The target is a Corynebacterium protein containing a ribosomal protein L7/L12 C-terminal domain. Its binding site is mostly helical, with charged side chains alongside exposed hydrophobic ones.

The target sequence: MKFIYGFATLCFLLTAVTYYMGGRWGWGTAILILGIGTAILTYVEFKKPPRVEFTASVANSIPDDTKVEVARLKRDGDTVSATRCLREAVPGLSLPDAKDAVERFF

The starting binder, a nanobody: QVQLVESGGGLVQPGGRLRLSCAASGFDFDDANMQWYRQSPGTERELVAAINDDGKYTDYGDSVKGRFTISRDNAKTTVYLEMNSLKPEDTATYYCSALTPYGQYWGRGTQVTVSS

Backbone model:
């Protein structure tokens, strides 16, 4: 994922420059906005924590309010949102591990 | 009103066993994930064992795995912690906890002391 966003950012920036040099400022501006968007995505990808496994220690570190929110979403049948909520609370938790944890802990 | 009442704690010699019970009331026990936590003075509370709402899945802290067993009886609205091969390091206050979609609830705790 990181290399894809970095490559896309480079491509958009280079393309925007060629459009500006050719006098197509409207298209250059549009492509520049896409380049900024992909640069933000690249920054987010580099800030992601390393992958973690869900353990009893990780479960203990989750705020009580977050645990209740995950449990509530699971009860409502919204397993997708429950899994997403857990992954946001535990950076680097894989999707399969998060789904398993929602089922076992929540 | 939610109530969790732990019992079965006490003083035991190393290598001994204890069975903790947690009687629950005031919420839908069948919809709650039950846990046991422990805390020694000067340390953070740690998860000891967890059991899901129908008892199908259990998990344990690394330090107690293979020695402790969690179980539940939904007809009696009670969760149990069977503690075997007790060590002085297991000395702590043990707390029963219920995680429900509406909140997480805690008991008052029961003291377990493992000493000669």
């Amino acid at each position: 994922m990181k290399f894809i966003y970095g490559f896309a950012t480079l491509c958009f920036l280079l393309t925007a420059v060629t459009y500006y040099m050719g006098g197509r400022w409207g298209w250059g501006t549009a492509i520049l906005i896409l380049g900024i968007g992909t640069a933000i995505l690249t920054y987010v990808e580099f800030k992601k924590p390393p992958r973690v496994e869900f353990t009893a220690s990780v479960a203990n570190s989750i705020p009580d309010d977050t645990k209740v929110e995950v449990a509530r979403l699971k009860r409502d049948g919204d397993t997708v949102s429950a899994t997403r909520c857990l992954r946001e609370a535990v950076p680097g938790l894989s999707l399969p591990d998060a789904k398993d944890a929602v089922e076992r802990f929540f | 009103q939610v109530q969790l009442v732990e019992s079965g704690g006490g003083l035991v010699q190393p290598g001994g066993r204890l069975r903790l019970s947690c009687a629950a009331s005031g919420f839908d026990f069948d919809d709650a994930n039950m846990q046991w936590y422990r805390q020694s003075p000067g340390t953070e509370r740690e998860l000891v064992a967890a059991i899901n709402d129908d008892g199908k899945y259990t998990d344990y802290g690394d330090s107690v795995k293979g020695r402790f067993t969690i179980s539940r009886d939904n007809a009696k609205t009670t969760v149990y912690l069977e503690m075997n091969s007790l060590k002085p390091e297991d000395t702590a206050t043990y707390y029963c906890s219920a995680l429900t979609p509406y909140g997480q609830y805690w008991g008052r705790g029961t003291q377990v002391t493992v000493s000669s």

Numbering runs sequentially along each chain, without an antibody scheme. Structures and binding outcomes here are all computed, not measured.

Do N33P, L99A and Y102R move binding up or down? Down, the prediction says, and the variant cannot be placed reliably. In the starting binder, N33 hydrogen-bonds to the backbone of target F105 and F106, L99 rests against target K67, V68 and F106, and Y102 hydrogen-bonds to target R75. Any of these could be missed.

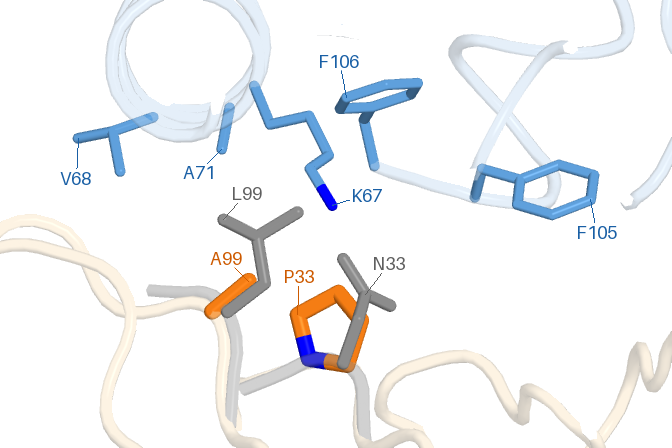
L99A and N33P, overlaid on the earlier pose near target V68, F105 and F106, with old side chains gray, new ones orange and target residues blue. Throughout, dashed lines are the polar contacts of just the one model drawn; only those that persist from model to model count as bonds in the text.

Do N52E, Y57S and T100L favour binding or disfavour it? They are predicted to disfavour it, leaving the pose uncertain. Binder N52 and T100 only graze the target, but Y57 in CDR2 lies against target E103 and R104 and hydrogen-bonds to E103. Serine may be too small to replace it.

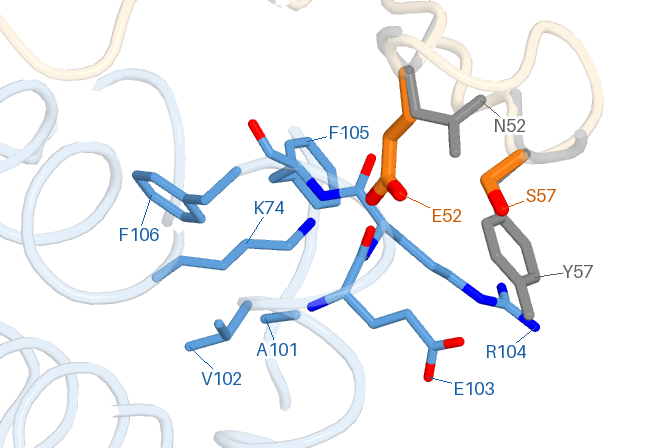
Y57S and N52E, overlaid on the earlier pose near target E103, R104 and F105.

Does Y57E alone undermine the running best, still the starting design? Yes, predicted binding falls, with no dependable pose. Glutamate removes the ring and would put negative charge beside target E103, both plausible costs.

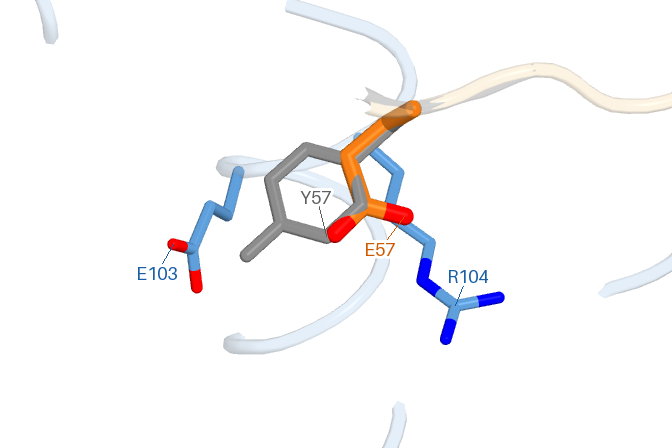
Y57E, overlaid on the earlier pose beside target E103 and R104.

Does L99M leave binding unchanged? No, modelled binding goes down and the placement becomes doubtful. Methionine is also hydrophobic, so this CDR3 contact with target K67, V68 and F106 seems to depend on leucine's branched shape.

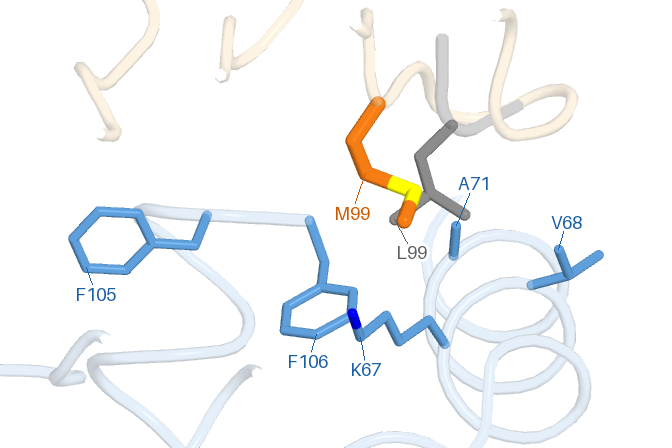
L99M near target K67, V68 and F106.

Which way, if any, do N52T and G103R move binding? Sharply upward in the prediction, making this the running best. Binder N52 only brushes target R104, whereas T52 settles against target F105, whose ring suits a methyl-bearing side chain. Binder R103, like the glycine, hardly reaches target V68. Binder L47 gains a backbone hydrogen bond to target N60, and binder Q104 meets target D64. This variant cannot separate the two mutations.

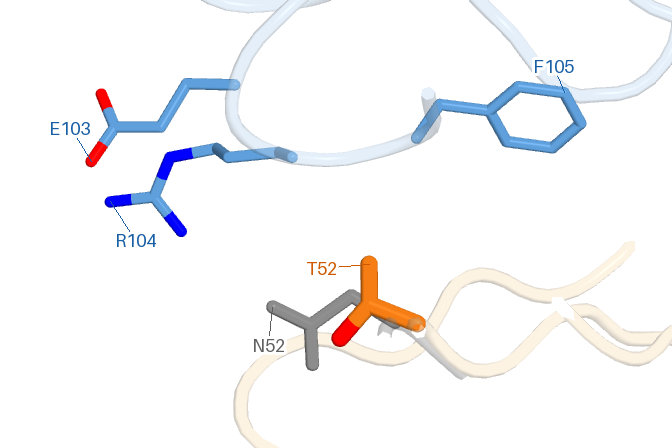
N52T beside target E103, R104 and F105.

Do Y57N and Y102R help or hurt? They hurt predicted binding badly. Binder N57 keeps contact with target R104 but loses E103. Binder R102 gives up the hydrogen bond to target R75, perhaps repelled by its like charge. New contacts form elsewhere, but the recent gains at binder L47 and T52 disappear.

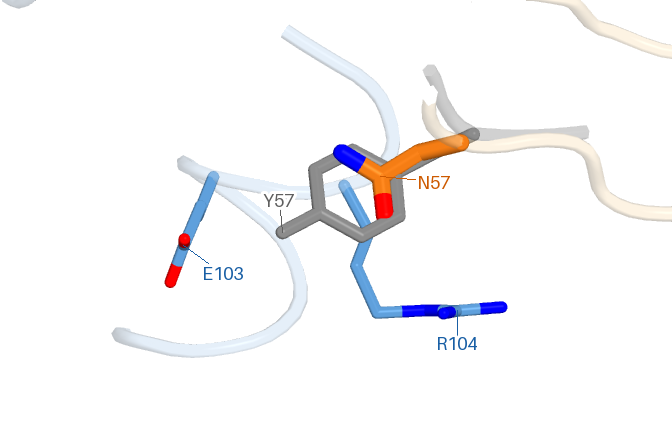
Y57N beside target E103 and R104.

Do Y57F, Y102D and Q104M undermine what the running best does well? No, they are predicted to build on it, and all three carry forward. Binder F57 still lies against target E103 and R104 without the hydroxyl's hydrogen bond. Binder D102 turns a hydrogen bond with target R75 into a salt bridge, while binder D31 loses its own. Binder M104 extends the contact with target D64 to K67. The credit belongs to the set.

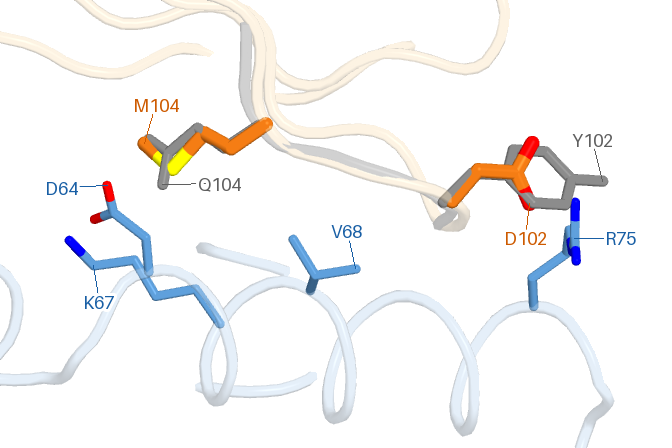
Q104M and Y102D with target D64, K67, V68 and R75.

Does binding stay the same with D31Y, N33L and F57W? No, computed binding drops steeply. Binder Y31 loses even a faint touch on target R75. Binder L33 contacts target F105, but its side chain cannot hydrogen-bond to the backbone as asparagine does. Binder W57 keeps only target R104, and binder L47, A50 and T52 all come off target F105.

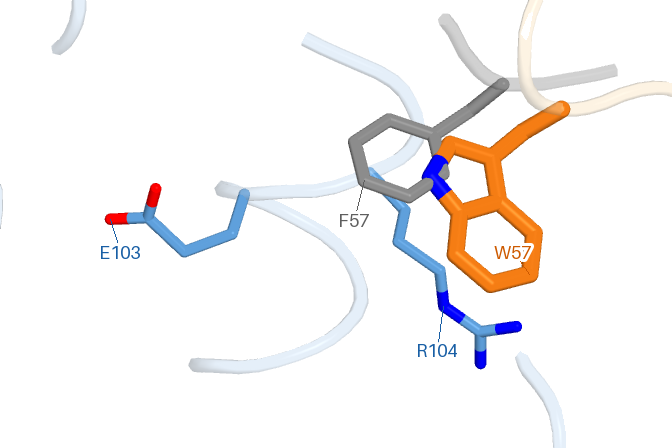
F57W beside target E103 and R104.

In what direction do L99M and P101G push binding? Far downward in the prediction, with no trustworthy pose. L99M is already unfavourable alone. Glycine also removes the proline ring that sits against target R72 and R75, and may loosen CDR3.

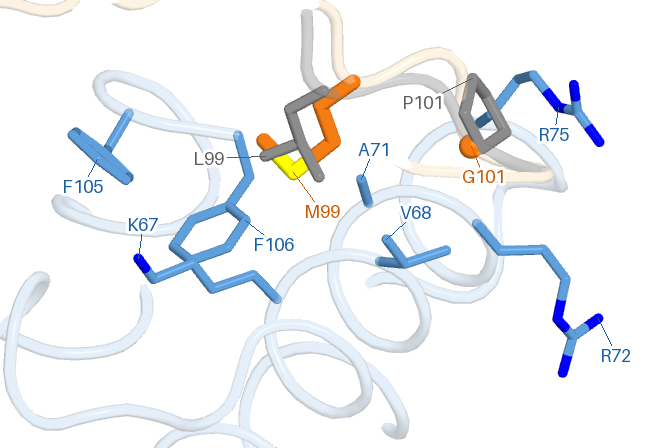
L99M and P101G near target V68, R72, R75 and F106.

Does L99Q favour binding or disfavour it? It strongly disfavours predicted binding, and the pose is unresolved. A polar amide probably suits target V68 and F106 poorly compared with leucine.

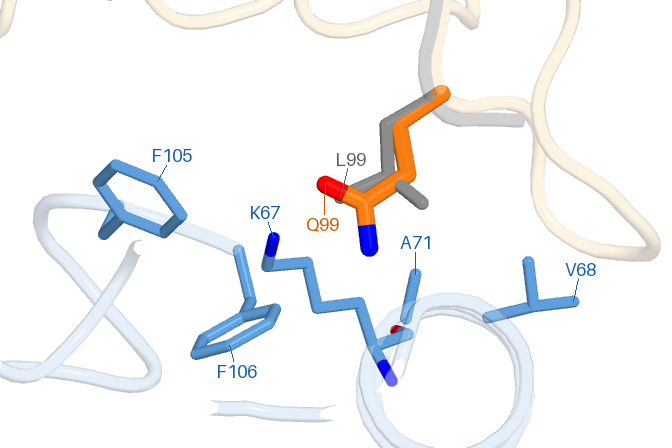
L99Q, overlaid on the earlier pose near target K67, V68 and F106.

Do F57R, T100K and P101L set the running best back? Yes, a long way, in a prediction that finds no reliable placement. The mutations replace the binder's rings against target E103 and R104 and against R72 and R75. They also add positive charge near those arginines, which may compound the damage.

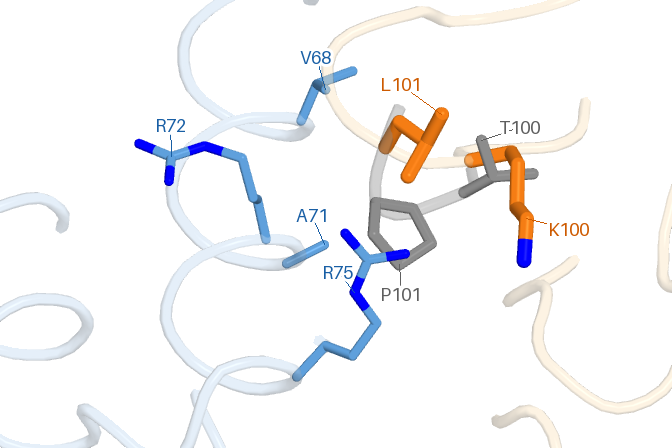
P101L and T100K, overlaid on the earlier pose near target V68, A71, R72 and R75.

Do A50G and T100N leave binding unchanged? No, expected binding goes down sharply. Binder A50 touches target F105 with its methyl group; glycine loses that contact, and binder T52 loses its own. Binder N100 stays peripheral, like the threonine. Binder D31 regains its bridge to target R75, but binder R45 nears the like-charged target K67.

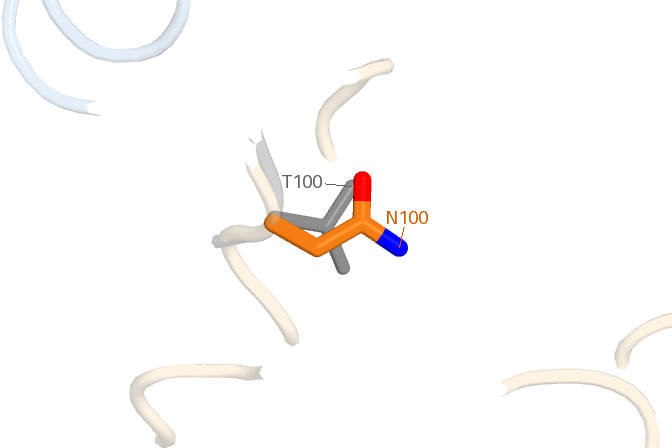
T100N, with no target residue close enough to draw.

Where do F57L, L99Y and R103D take binding? Far downward, according to a prediction with no settled pose. Binder position 57 loses its ring, the marginal R103 reverses charge, and tyrosine may crowd leucine's place against target V68 and F106.

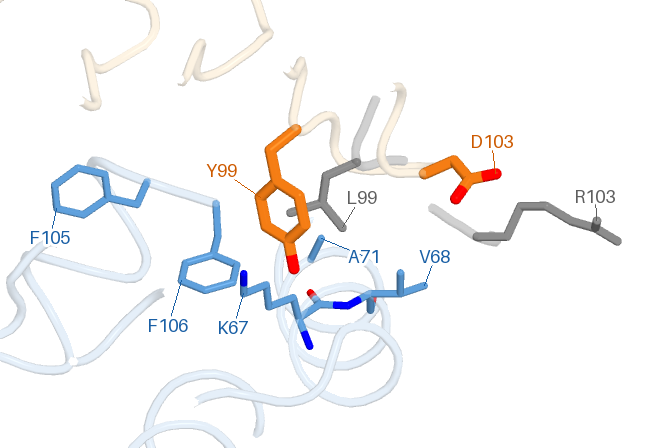
L99Y and R103D near target K67, V68 and F106.

Does the reversion T52N favour binding or disfavour it? It disfavours modelled binding. The binder trades threonine's contact with target F105 for a light brush with R104. The salt bridge to target R75 passes from binder D102 to D31, and binder R45 approaches target K67. This isolates a benefit of threonine, plausibly its more hydrophobic surface.

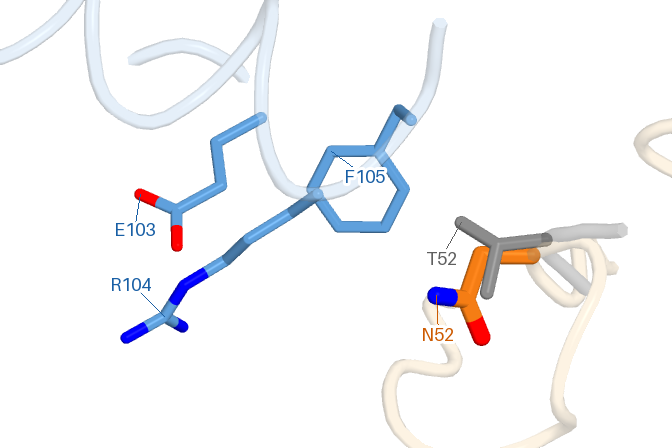
T52N beside target E103, R104 and F105.

Do T52Y, F57E and R103V undermine the running best? Yes, predicted binding falls heavily and the pose is uncertain. Binder R103 has little contact to lose, so likelier causes are tyrosine crowding target F105 and glutamate facing target E103.

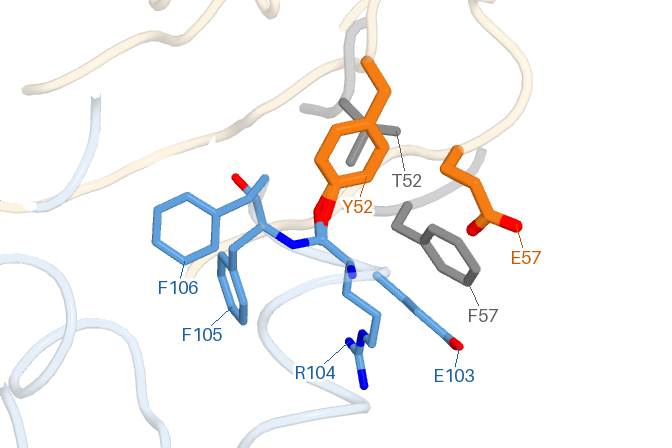
T52Y and F57E near target E103, R104, F105 and F106.

Is binding unaffected by N33F, F57N and L99W? No, it drops steeply in the prediction, with no credible placement. The binder loses the amide that hydrogen-bonds to target F105's backbone and the ring beside target E103, while tryptophan may overfill leucine's space.

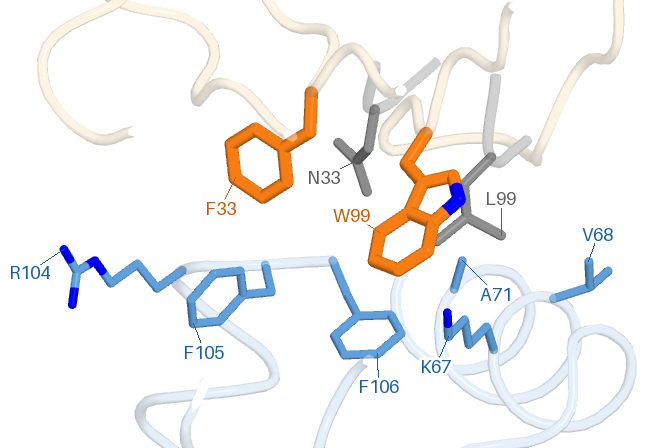
L99W and N33F near target V68, F105 and F106.

Which way do Q35Y and P101A shift binding? Steeply downward, as modelled. Binder Q35 scarcely reaches target F105, while Y35 lies against it and hydrogen-bonds to its backbone. Binder A101 keeps proline's contacts with target R72 and R75. However, binder N33 loses its hydrogen bond, T52 slides from target F105 to R104, and D102 loses its salt bridge, losses that may outweigh the gain.

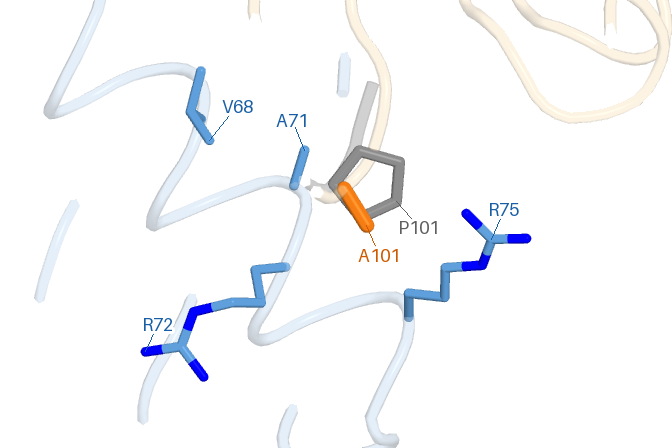
P101A near target V68, A71, R72 and R75.

Do T52V, D59W and R103P favour binding or disfavour it? They are predicted to disfavour it strongly. Binder V52 adds target R104 to its F105 contact, W59 engages target F54 and F105 where aspartate only skims the surface, and P103 remains peripheral. Binder D31 again replaces D102 at target R75, and binder R45 nears target K67. The contacts do not clearly explain so large a fall.

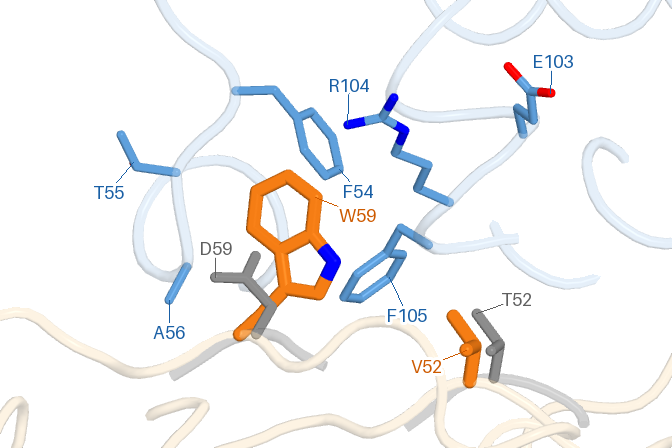
D59W and T52V near target F54, R104 and F105.

Does D59M undermine the running best? No, it builds on it in the prediction, and is kept. Binder D59 only skims target T55, A56 and F105, whereas M59 nestles against all of them and F54. A flexible, uncharged side chain probably suits this largely hydrophobic patch better. Binder T52 picks up target R104, and the gain comes despite binder Y37 losing its hydrogen bond to target K67.

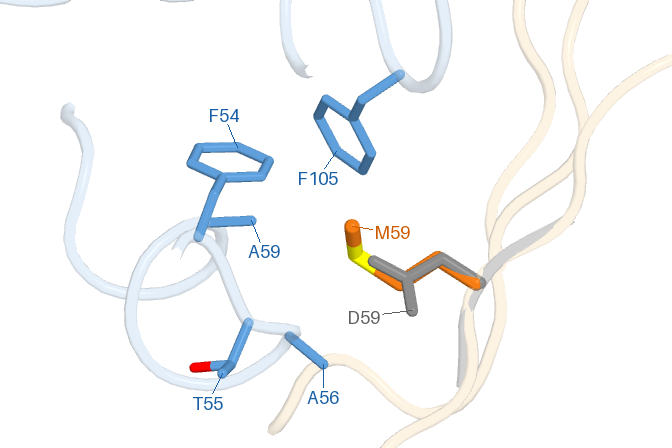
D59M with target F54, T55, A56, A59 and F105.

The best design overall carries N52T, Y57F, D59M, Y102D, G103R and Q104M. It has a confidently modelled interface and is predicted to bind far better than the start.

Its sequence: QVQLVESGGGLVQPGGRLRLSCAASGFDFDDANMQWYRQSPGTERELVAAITDDGKFTMYGDSVKGRFTISRDNAKTTVYLEMNSLKPEDTATYYCSALTPDRMYWGRGTQVTVSS

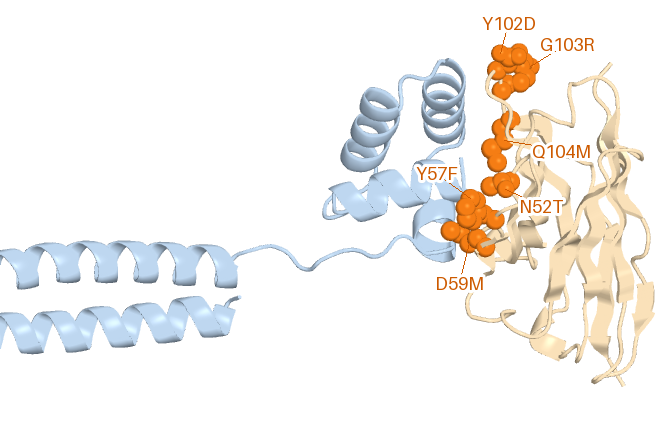
The final complex, with the target pale blue, the binder pale orange and side chains that differ from the start as orange spheres.

So what does this target want? The predictions favour hydrophobic cover around target F105 from binder L47, A50 and M59, with threonine at 52 nearby and N33 hydrogen-bonding to the backbone of target F105 and F106. They favour phenylalanine or tyrosine at binder 57, against target E103 and R104, and leucine at 99, against target K67, V68 and F106. Binder P101 belongs beside target R72 and R75. Aspartate at binder 102, pairing with target R75, and methionine at 104, along target D64 and K67, also fit, though they are only tested as part of a set. The binder's framework adds hydrogen bonds from the R45 and L47 backbones to target N60 and from W106 to target D64.

The predictions argue against replacing binder L99, even with methionine, against glutamate at 57 and against asparagine at 52. Evidence from combined mutations also cautions against positive charge near target R75, and against bulky additions that disturb the contacts around target F105.